The target was the flagellar biosynthesis/type III secretory pathway chaperone of Garciella nitratireducens.

Target sequence: MELIDFLKKQKELLEDIKNCLEREKQVLIKGEGKNLLEIVKEKQDYISILNAIEKERNQSYPDLNLREMEKQGKLPFDIKKIGNELRSLSEKISILQQTNILLTKQSLEYINTLLFIFQGNEKSINLSYSPDGKLGSNINQDSSILDTSV

Starting minibinder sequence: MDALKEILKVRIEQNEAYNAMIKILIDSIWEPPDPPYRRARKEAEEAFDELYERLVALREEAERQQ

Folding the sequences together gives this model.
């Protein structure tokens, strides 16, 4: 298997992971938690395949270093292009993951606020507004309401 | 309610580990990781696997409490 073929397979998997994260985002926005475990299982399957491809690639190309190849003028254009596409996809995936983490944190803050209210601990309400958390449970309640189905 | 809070906390940690694993794996194509980088990747992989198993167990516990 050629180096380009390994990198193309990894790109396809990153695209699949990105699509999975977009579906996760929609589940989090709608508060429909019953599909989240299926999404988590799908993410685990994709990363397992991605790791297996990397292991096989490292066996065929044990000292792969695209940065060094580029410095030496030995980096084929098609390899450079897909290498840059992989980094771009990784950055998009990171942004999606950060968004999904934020949505999950907002749901957690909403639940914490409900617990304080039911416990009659009024002085604890101020803790739901962290300096970095401008979107508290009081501002975005529709997206923060979660059932127990995860 | 406690099971739901724990599920959400575990999911936050799992998503952080997942993001770290992907970033380290892709960056390693351009620059092979030095020892601290390889250690960080191994730690993220272990955390993801542990958190997945914990998430499954917490989901099953929450279903029993319904």
């Amino acid at each position: 298997m050629e180096l380009i073929d390994f990198l193309k397979k990894q790109k396809e998997l990153l695209e699949d992971i990105k699509n999975c994260l977009e579906r996760e985002k929609q589940v989090l926005i709608k508060g429909e938690g019953k599909n989240l475990l299926e999404i988590v299982k799908e993410k685990q399957d994709y990363i397992s395949i991605l790791n297996a491809i990397e292991k096989e690639r490292n066996q065929s190309y044990p000292d792969l270093n695209l940065r060094e190849m580029e410095k030496q003028g030995k980096l084929p254009f098609d390899i450079k292009k897909i290498g840059n596409e992989l980094r771009s996809l990784s950055e998009k995936i990171s942004i999606l993951q950060q968004t999904n983490i934020l949505l999950t944190k907002q749901s957690l803050e909403y639940i914490n606020t409900l617990l304080f209210i039911f416990q009659g601990n009024e002085k604890s309400i101020n803790l739901s507004y962290s300096p970095d958390g401008k979107l508290g449970s009081n501002i975005n309640q529709d997206s923060s309401i979660l059932d127990t189905s995860v | 309610m406690d099971a739901l809070k724990e599920i959400l906390k575990v999911r936050i940690e799992q998503n952080e580990a997942y993001n770290a694993m992907i970033k380290i794996l892709i960056d390693s194509i351009w620059e092979p990781p030095d020892p601290p980088y390889r250690r960080a990747r191994k730690e993220a992989e272990e955390a993801f696997d542990e958190l997945y198993e914990r998430l499954v167990a917490l989901r099953e516990e929450a279903e029993r409490q319904q």

All structures and binding outcomes here were predicted by computer, and none was measured.

The first variant carried Ala47→Arg in the binder's second helix, and the modelled interface improved. Neither side chain kept a steady hold on the target, and binder Ser28 lost its hydrogen bond to target Glu54, so the contacts did not explain the gain. This variant became the current lead.

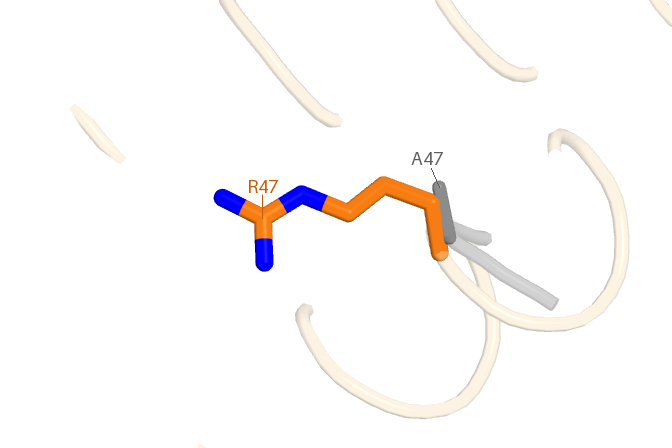
Ala47→Arg is shown with the old side chain in gray and the new in orange, while target residues, blue in close-ups, lie too far away to appear. Throughout, dashed lines are the polar contacts of just the one model drawn; some don't hold up in repeat predictions, and the text doesn't count them.

Ile26→Glu, in the first helix, was predicted to be harmful. Isoleucine had rested against target Leu14, Leu86, Arg87 and Ser90, and glutamate no longer reached Leu14. Placing a charge beside these leucines probably cost more than the nearby arginine could repay, and the swap was dropped.

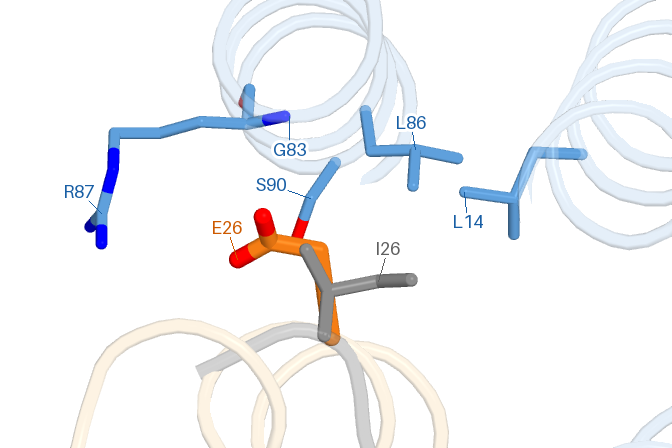
Ile26→Glu is shown among target Leu14, Leu86, Arg87 and Ser90.

With Arg41→Tyr in the second helix, predicted affinity increased. Arginine had formed a hydrogen bond to target Asn51 and a salt bridge with target Glu54. Tyrosine simply lay against Asn51, while binder Leu25 gained contact with target Ile47. Better packing may have outweighed the polar links, which often contribute little when exposed to water. The swap was kept.

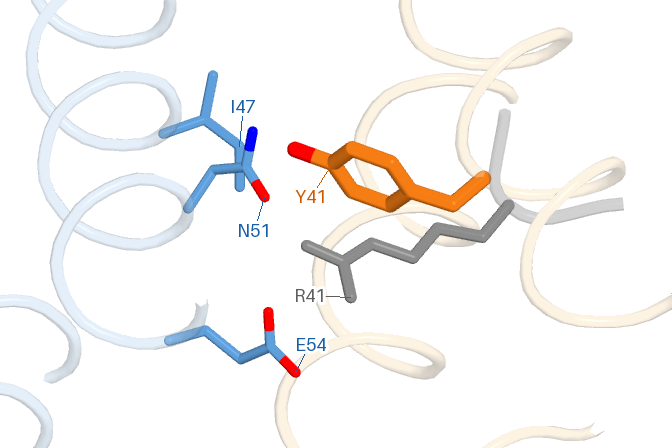
Arg41→Tyr appears beside target Ile47, Asn51 and Glu54.

Leu25→Met in the first helix came with Glu31→Asp in the loop between the helices, and the modelled interface deteriorated. Aspartate preserved the salt bridge to target Arg67, but methionine gave up leucine's contact with target Ile47. That made position 25 the likelier cause, though this variant could not separate the swaps. Neither was kept.

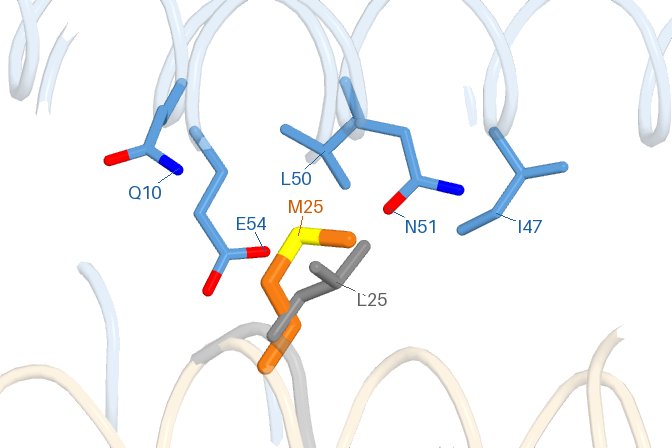
Leu25→Met is drawn with target Ile47, Leu50, Asn51 and Glu54.

The loop variant Pro32→Gly was expected to be a weaker binder than the current lead. Proline had leaned on target Asn65, whereas glycine only grazed it and Leu64. Although backbone hydrogen bonds rearranged nearby, losing the ring plausibly cost both packing and loop stiffness. Proline stayed.

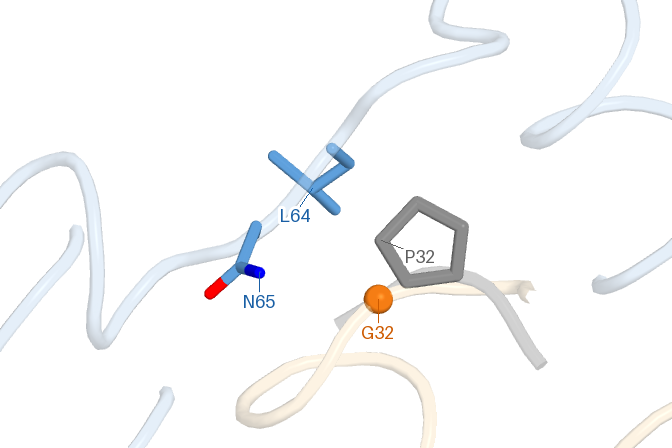
Pro32→Gly is shown next to target Leu64 and Asn65.

Pairing Leu8→Ala with Tyr18→Leu, both in the first helix, decreased predicted affinity. Alanine kept contact with target Leu108 but not Thr104 or Ser107. Leucine at position 18 still met target Ile47, but lost tyrosine's packing against target Ile17 and Lys43 and its hydrogen bond to the Lys43 backbone. The combined loss of packing may have been responsible, and the pair was discarded.

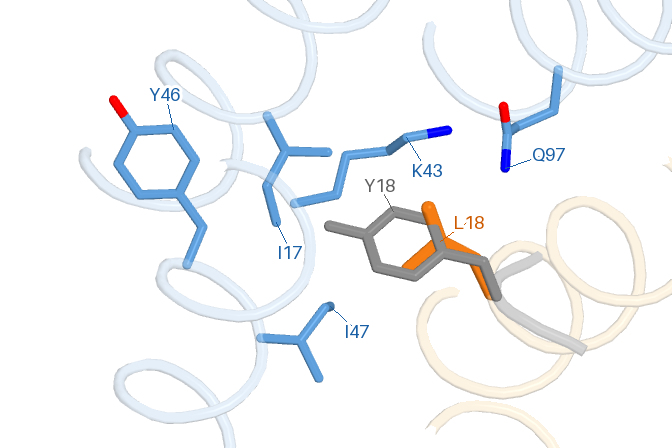
Tyr18→Leu appears among target Ile17, Lys43, Tyr46 and Ile47.

Arg59→Gln, late in the second helix, was predicted to be harmless. Glutamine retained the contact with target Leu37 and gave up a hydrogen bond to the backbone of target Lys34, suggesting that this bond mattered little. The current lead stood.

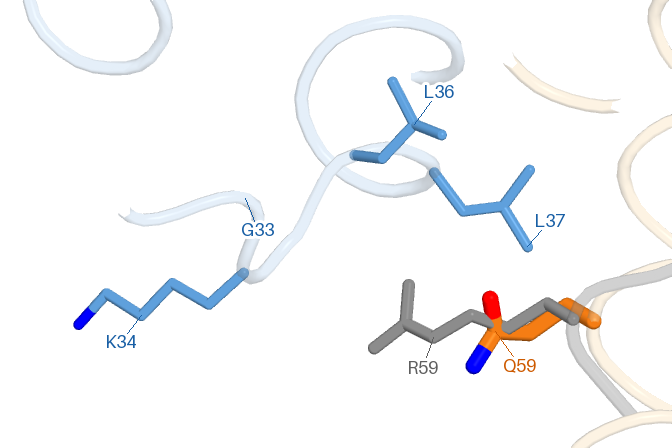
Arg59→Gln is drawn beside target Gly33, Lys34, Leu36 and Leu37.

The next variant combined Leu4→Glu and Tyr18→Leu in the first helix with Arg59→Tyr in the second, and the modelled interface improved. Glu4 only brushed target Ile111, where leucine had packed, and Leu18 again held only target Ile47. Tyr59 lay against target Leu37 without arginine's backbone bond, while binder Tyr41 exchanged packing for a hydrogen bond to target Asn51. These changes were mostly losses and did not explain the gain, nor could any one swap take the credit. All three entered the current lead.

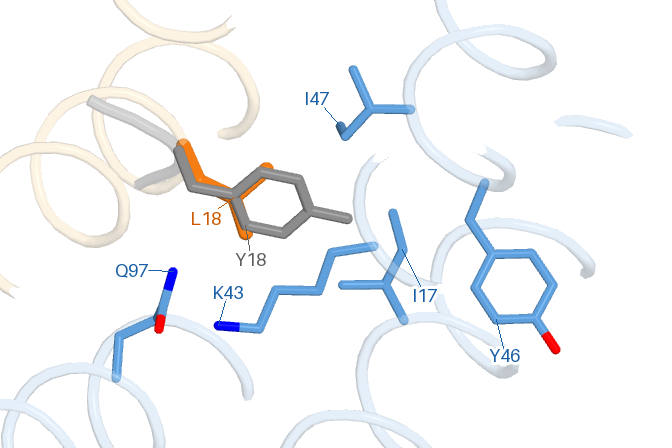
Tyr18→Leu is shown with target Ile17, Lys43, Ile47 and Gln97.

Gln14→Leu and Asn15→Tyr, neighbors in the first helix, were together predicted to be helpful. Leucine settled onto target Val40, which glutamine had hardly reached. Tyrosine traded asparagine's hydrogen bonds to target Lys43 and Gln97 for one to target Glu24, kept contact with Ile101 and added Thr104. Binder Arg11 lost its salt bridge to that same glutamate. The pair probably worked by burying more nonpolar surface while supplying a polar partner for Glu24, and both swaps were carried forward.

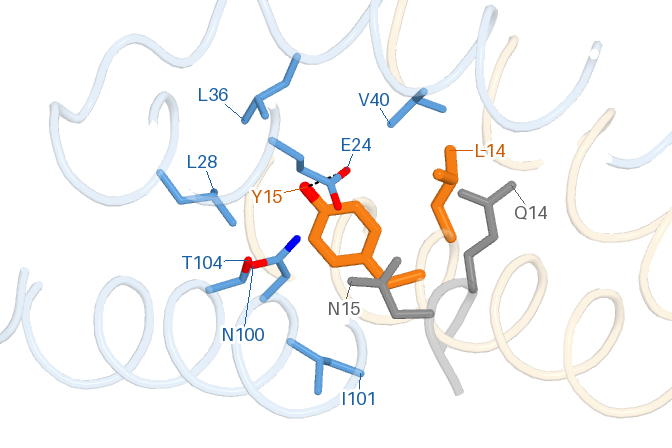
Gln14→Leu and Asn15→Tyr appear with target Glu24, Val40, Ile101 and Thr104.

Predicted affinity decreased when Pro32→Gly in the loop was combined with Glu45→Lys and Tyr59→Phe in the second helix. Glycine lost proline's packing against target Asp63 and Asn65, lysine reached target Asn51, and phenylalanine lost touch with target Gly33. The earlier result for glycine alone made it a reasonable suspect, though the others could have contributed. The set was dropped.

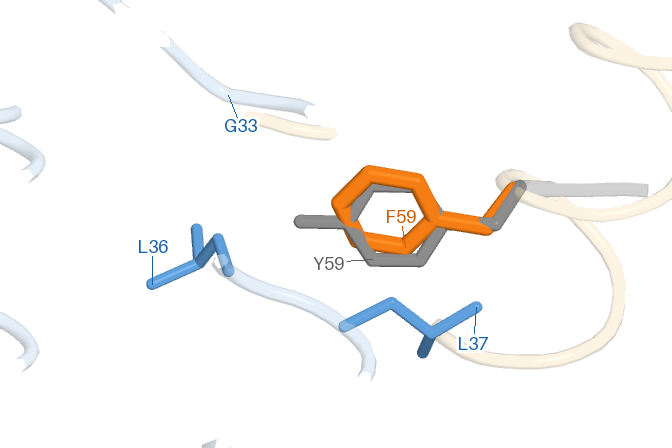
Tyr59→Phe is shown near target Gly33, Leu36 and Leu37, with the old binder laid onto the new pose.

A variant with Leu25→Met and Ile26→Val, late in the first helix, was expected to bind more weakly. Methionine left target Ile47 and Asn51 for Leu14 and Glu54, while the shorter valine left target Leu14 for Leu86 and Arg87. Both replacements were hydrophobic, which suggested that shape mattered here too. The current lead was unchanged.

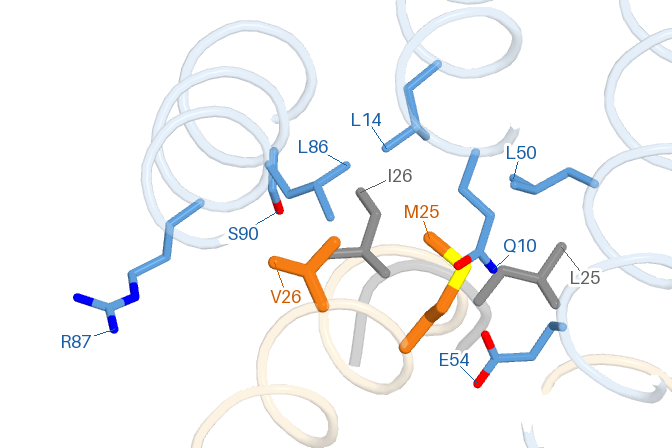
Leu25→Met and Ile26→Val are drawn with target Leu14, Leu50, Glu54, Leu86 and Arg87.

On its own, Tyr59→Phe left predicted affinity about the same. The ring still covered target Gly33 and Leu37, and only the hydrogen bond to the Gly33 backbone disappeared. The hydroxyl therefore seemed dispensable, although tyrosine remained in the current lead.

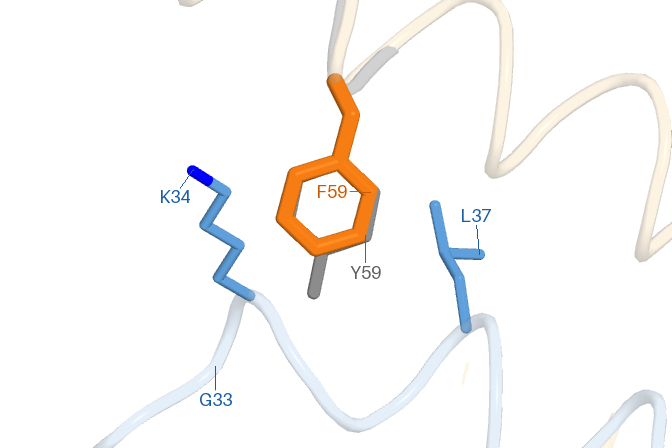
Tyr59→Phe appears beside target Gly33, Lys34 and Leu37.

Leu25→Met alone was predicted to be harmful. Leucine had fitted against target Ile47, Leu50 and Asn51, whereas methionine met Leu50 and Glu54. Along the same helix, binder Leu14 and Leu18 lost their respective contacts with target Val40 and Gln44, though other contacts formed. Branched leucine probably seated this helix better than the longer, more flexible methionine, and it was retained.

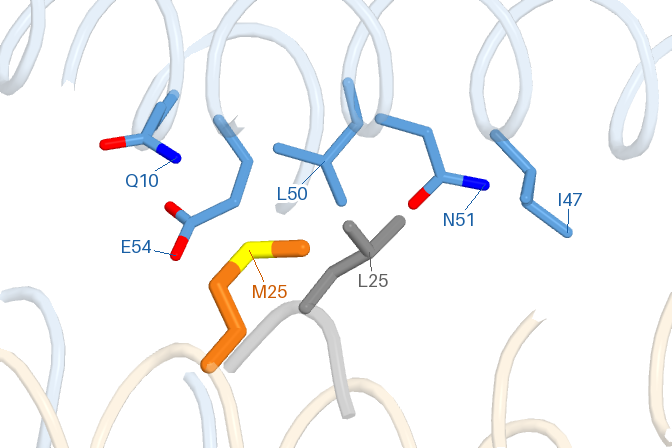
Leu25→Met is shown among target Ile47, Leu50, Asn51 and Glu54.

Leu8→Ala, Glu31→Asp and Gln65→Glu together left the modelled interface about as good as before. Alanine lost target Ser107 but held Leu108. Aspartate kept the salt bridge to target Arg67 and added a hydrogen bond to target Asn65. Binder position 65, at the end of the second helix, had no lasting contact in either form. The effects were presumably small or offsetting, and none of the swaps was adopted.

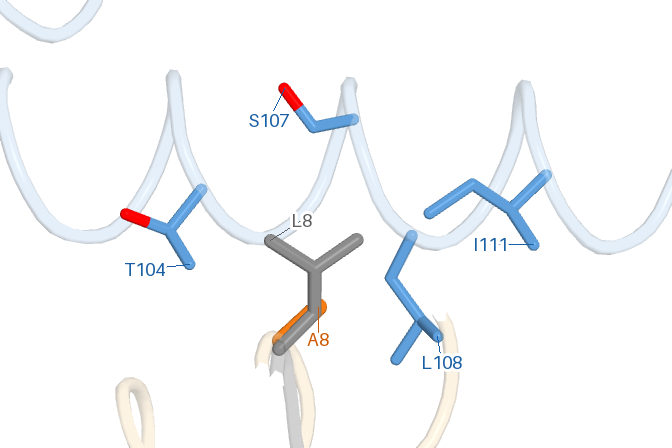
Leu8→Ala is drawn with target Thr104, Ser107, Leu108 and Ile111.

With Met1→Leu at the binder's N-terminus and Glu45→Lys and Glu46→Asp in its second helix, the modelled interface deteriorated. Leucine touched target Ile111 and Leu115 as methionine had, and position 46 stayed clear of the target. Lys45 reached target Asn51, whereas glutamate had only skimmed Gln44 and Ser48, and binder Leu14 and Leu18 slipped off target Val40 and Gln44. Lys45 had appeared in an earlier losing variant, but no single swap could be blamed. All were discarded.

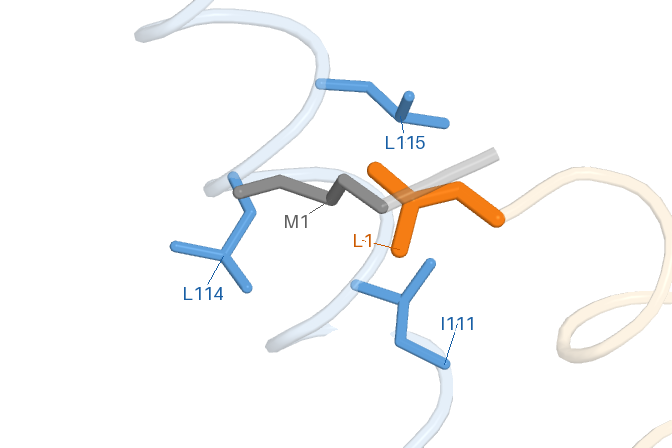
Met1→Leu appears next to target Ile111, Leu114 and Leu115.

Asn19→Asp, midway along the first helix, was predicted to be harmless. Aspartate stayed against target Gln97 without asparagine's hydrogen bond, and binder Tyr59 lost its hold on target Gly33. Neither interaction appeared essential, but the swap offered no gain and was not kept.

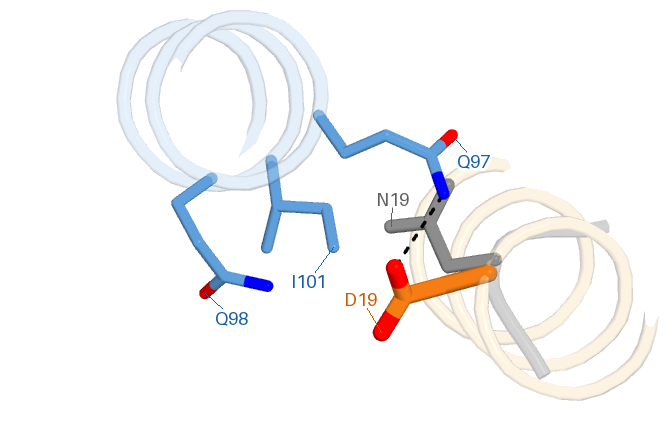
Asn19→Asp is shown with target Gln97, Gln98 and Ile101.

Combining Leu25→Met with Tyr59→Phe decreased predicted affinity. Methionine again lost target Ile47 and Asn51, phenylalanine held only target Leu37, and the binder shifted on the target. The two single swaps pointed to methionine as the probable cause. The current lead stayed in place.

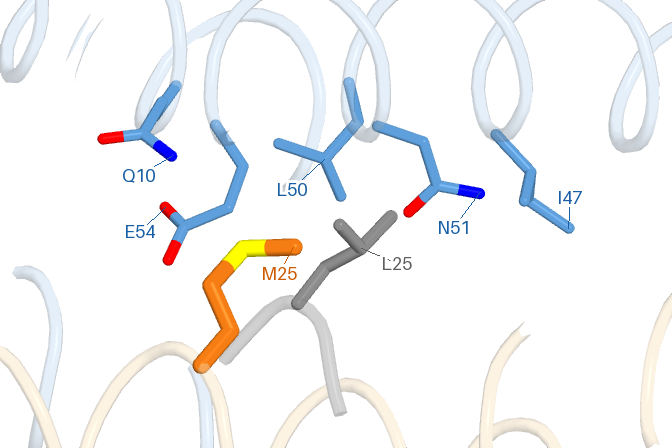
Leu25→Met is drawn beside target Gln10, Ile47, Leu50, Asn51 and Glu54.

Glu31→Asp by itself made no clear difference to predicted affinity. The shorter acid maintained the salt bridge with target Arg67 and gained a hydrogen bond to target Asn65. Either acid seemed to serve at this loop position, and glutamate remained.

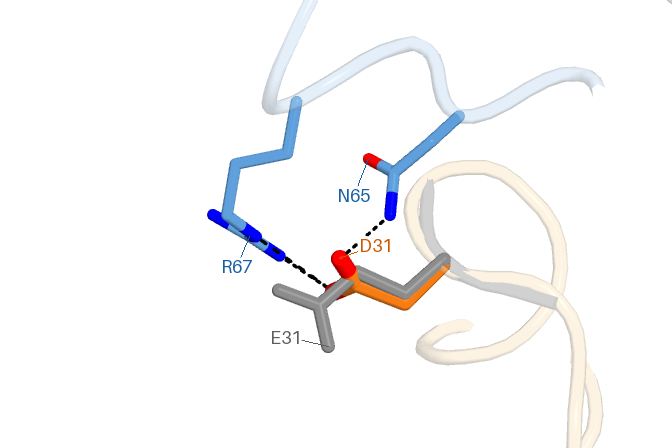
Glu31→Asp appears with target Asn65 and Arg67.

The best design overall was the ninth variant, which had accumulated Leu4→Glu, Gln14→Leu, Asn15→Tyr, Tyr18→Leu, Arg41→Tyr, Ala47→Arg and Arg59→Tyr. Its interface was modelled with confidence, and it was expected to be a far stronger binder than the starting design.

Final sequence: MDAEKEILKVRIELYEALNAMIKILIDSIWEPPDPPYRRAYKEAEERFDELYERLVALYEEAERQQ

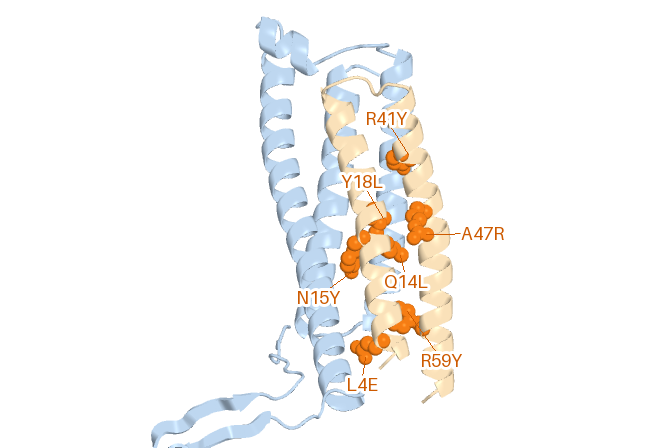
The whole final complex is shown with the target in pale blue, the binder in pale orange and the side chains that differ from the start as orange spheres.

Overall, the predictions favored a largely hydrophobic face along the binder's first helix. Binder Ile12 lay among target Ile101, Thr104 and Leu108, while binder Leu18, Met21, Ile22 and Leu25 gathered around target Ile47. Leucine at position 14, over target Val40, and tyrosine at 15, bonded to target Glu24, were favored as a pair. In the loop, the predictions favored proline at 32 and accepted either acid at 31 opposite target Arg67. Binder Trp30 made backbone hydrogen bonds with target Leu66 and Arg67 but was never varied. On the second helix, tyrosine was preferred to arginine at 41, and either tyrosine or phenylalanine served at 59. Binder Phe48, Tyr52, Leu55 and Val56, also never varied, covered the patch around target Leu37 and Val40.

The predictions argued against methionine at binder position 25, glutamate at 26 and glycine at 32, each unfavorable on its own, and cast less certain doubt on lysine at 45. They generally seemed to reward well-fitted packing more than individual hydrogen bonds, which came and went at positions 19, 31 and 59 with little predicted effect.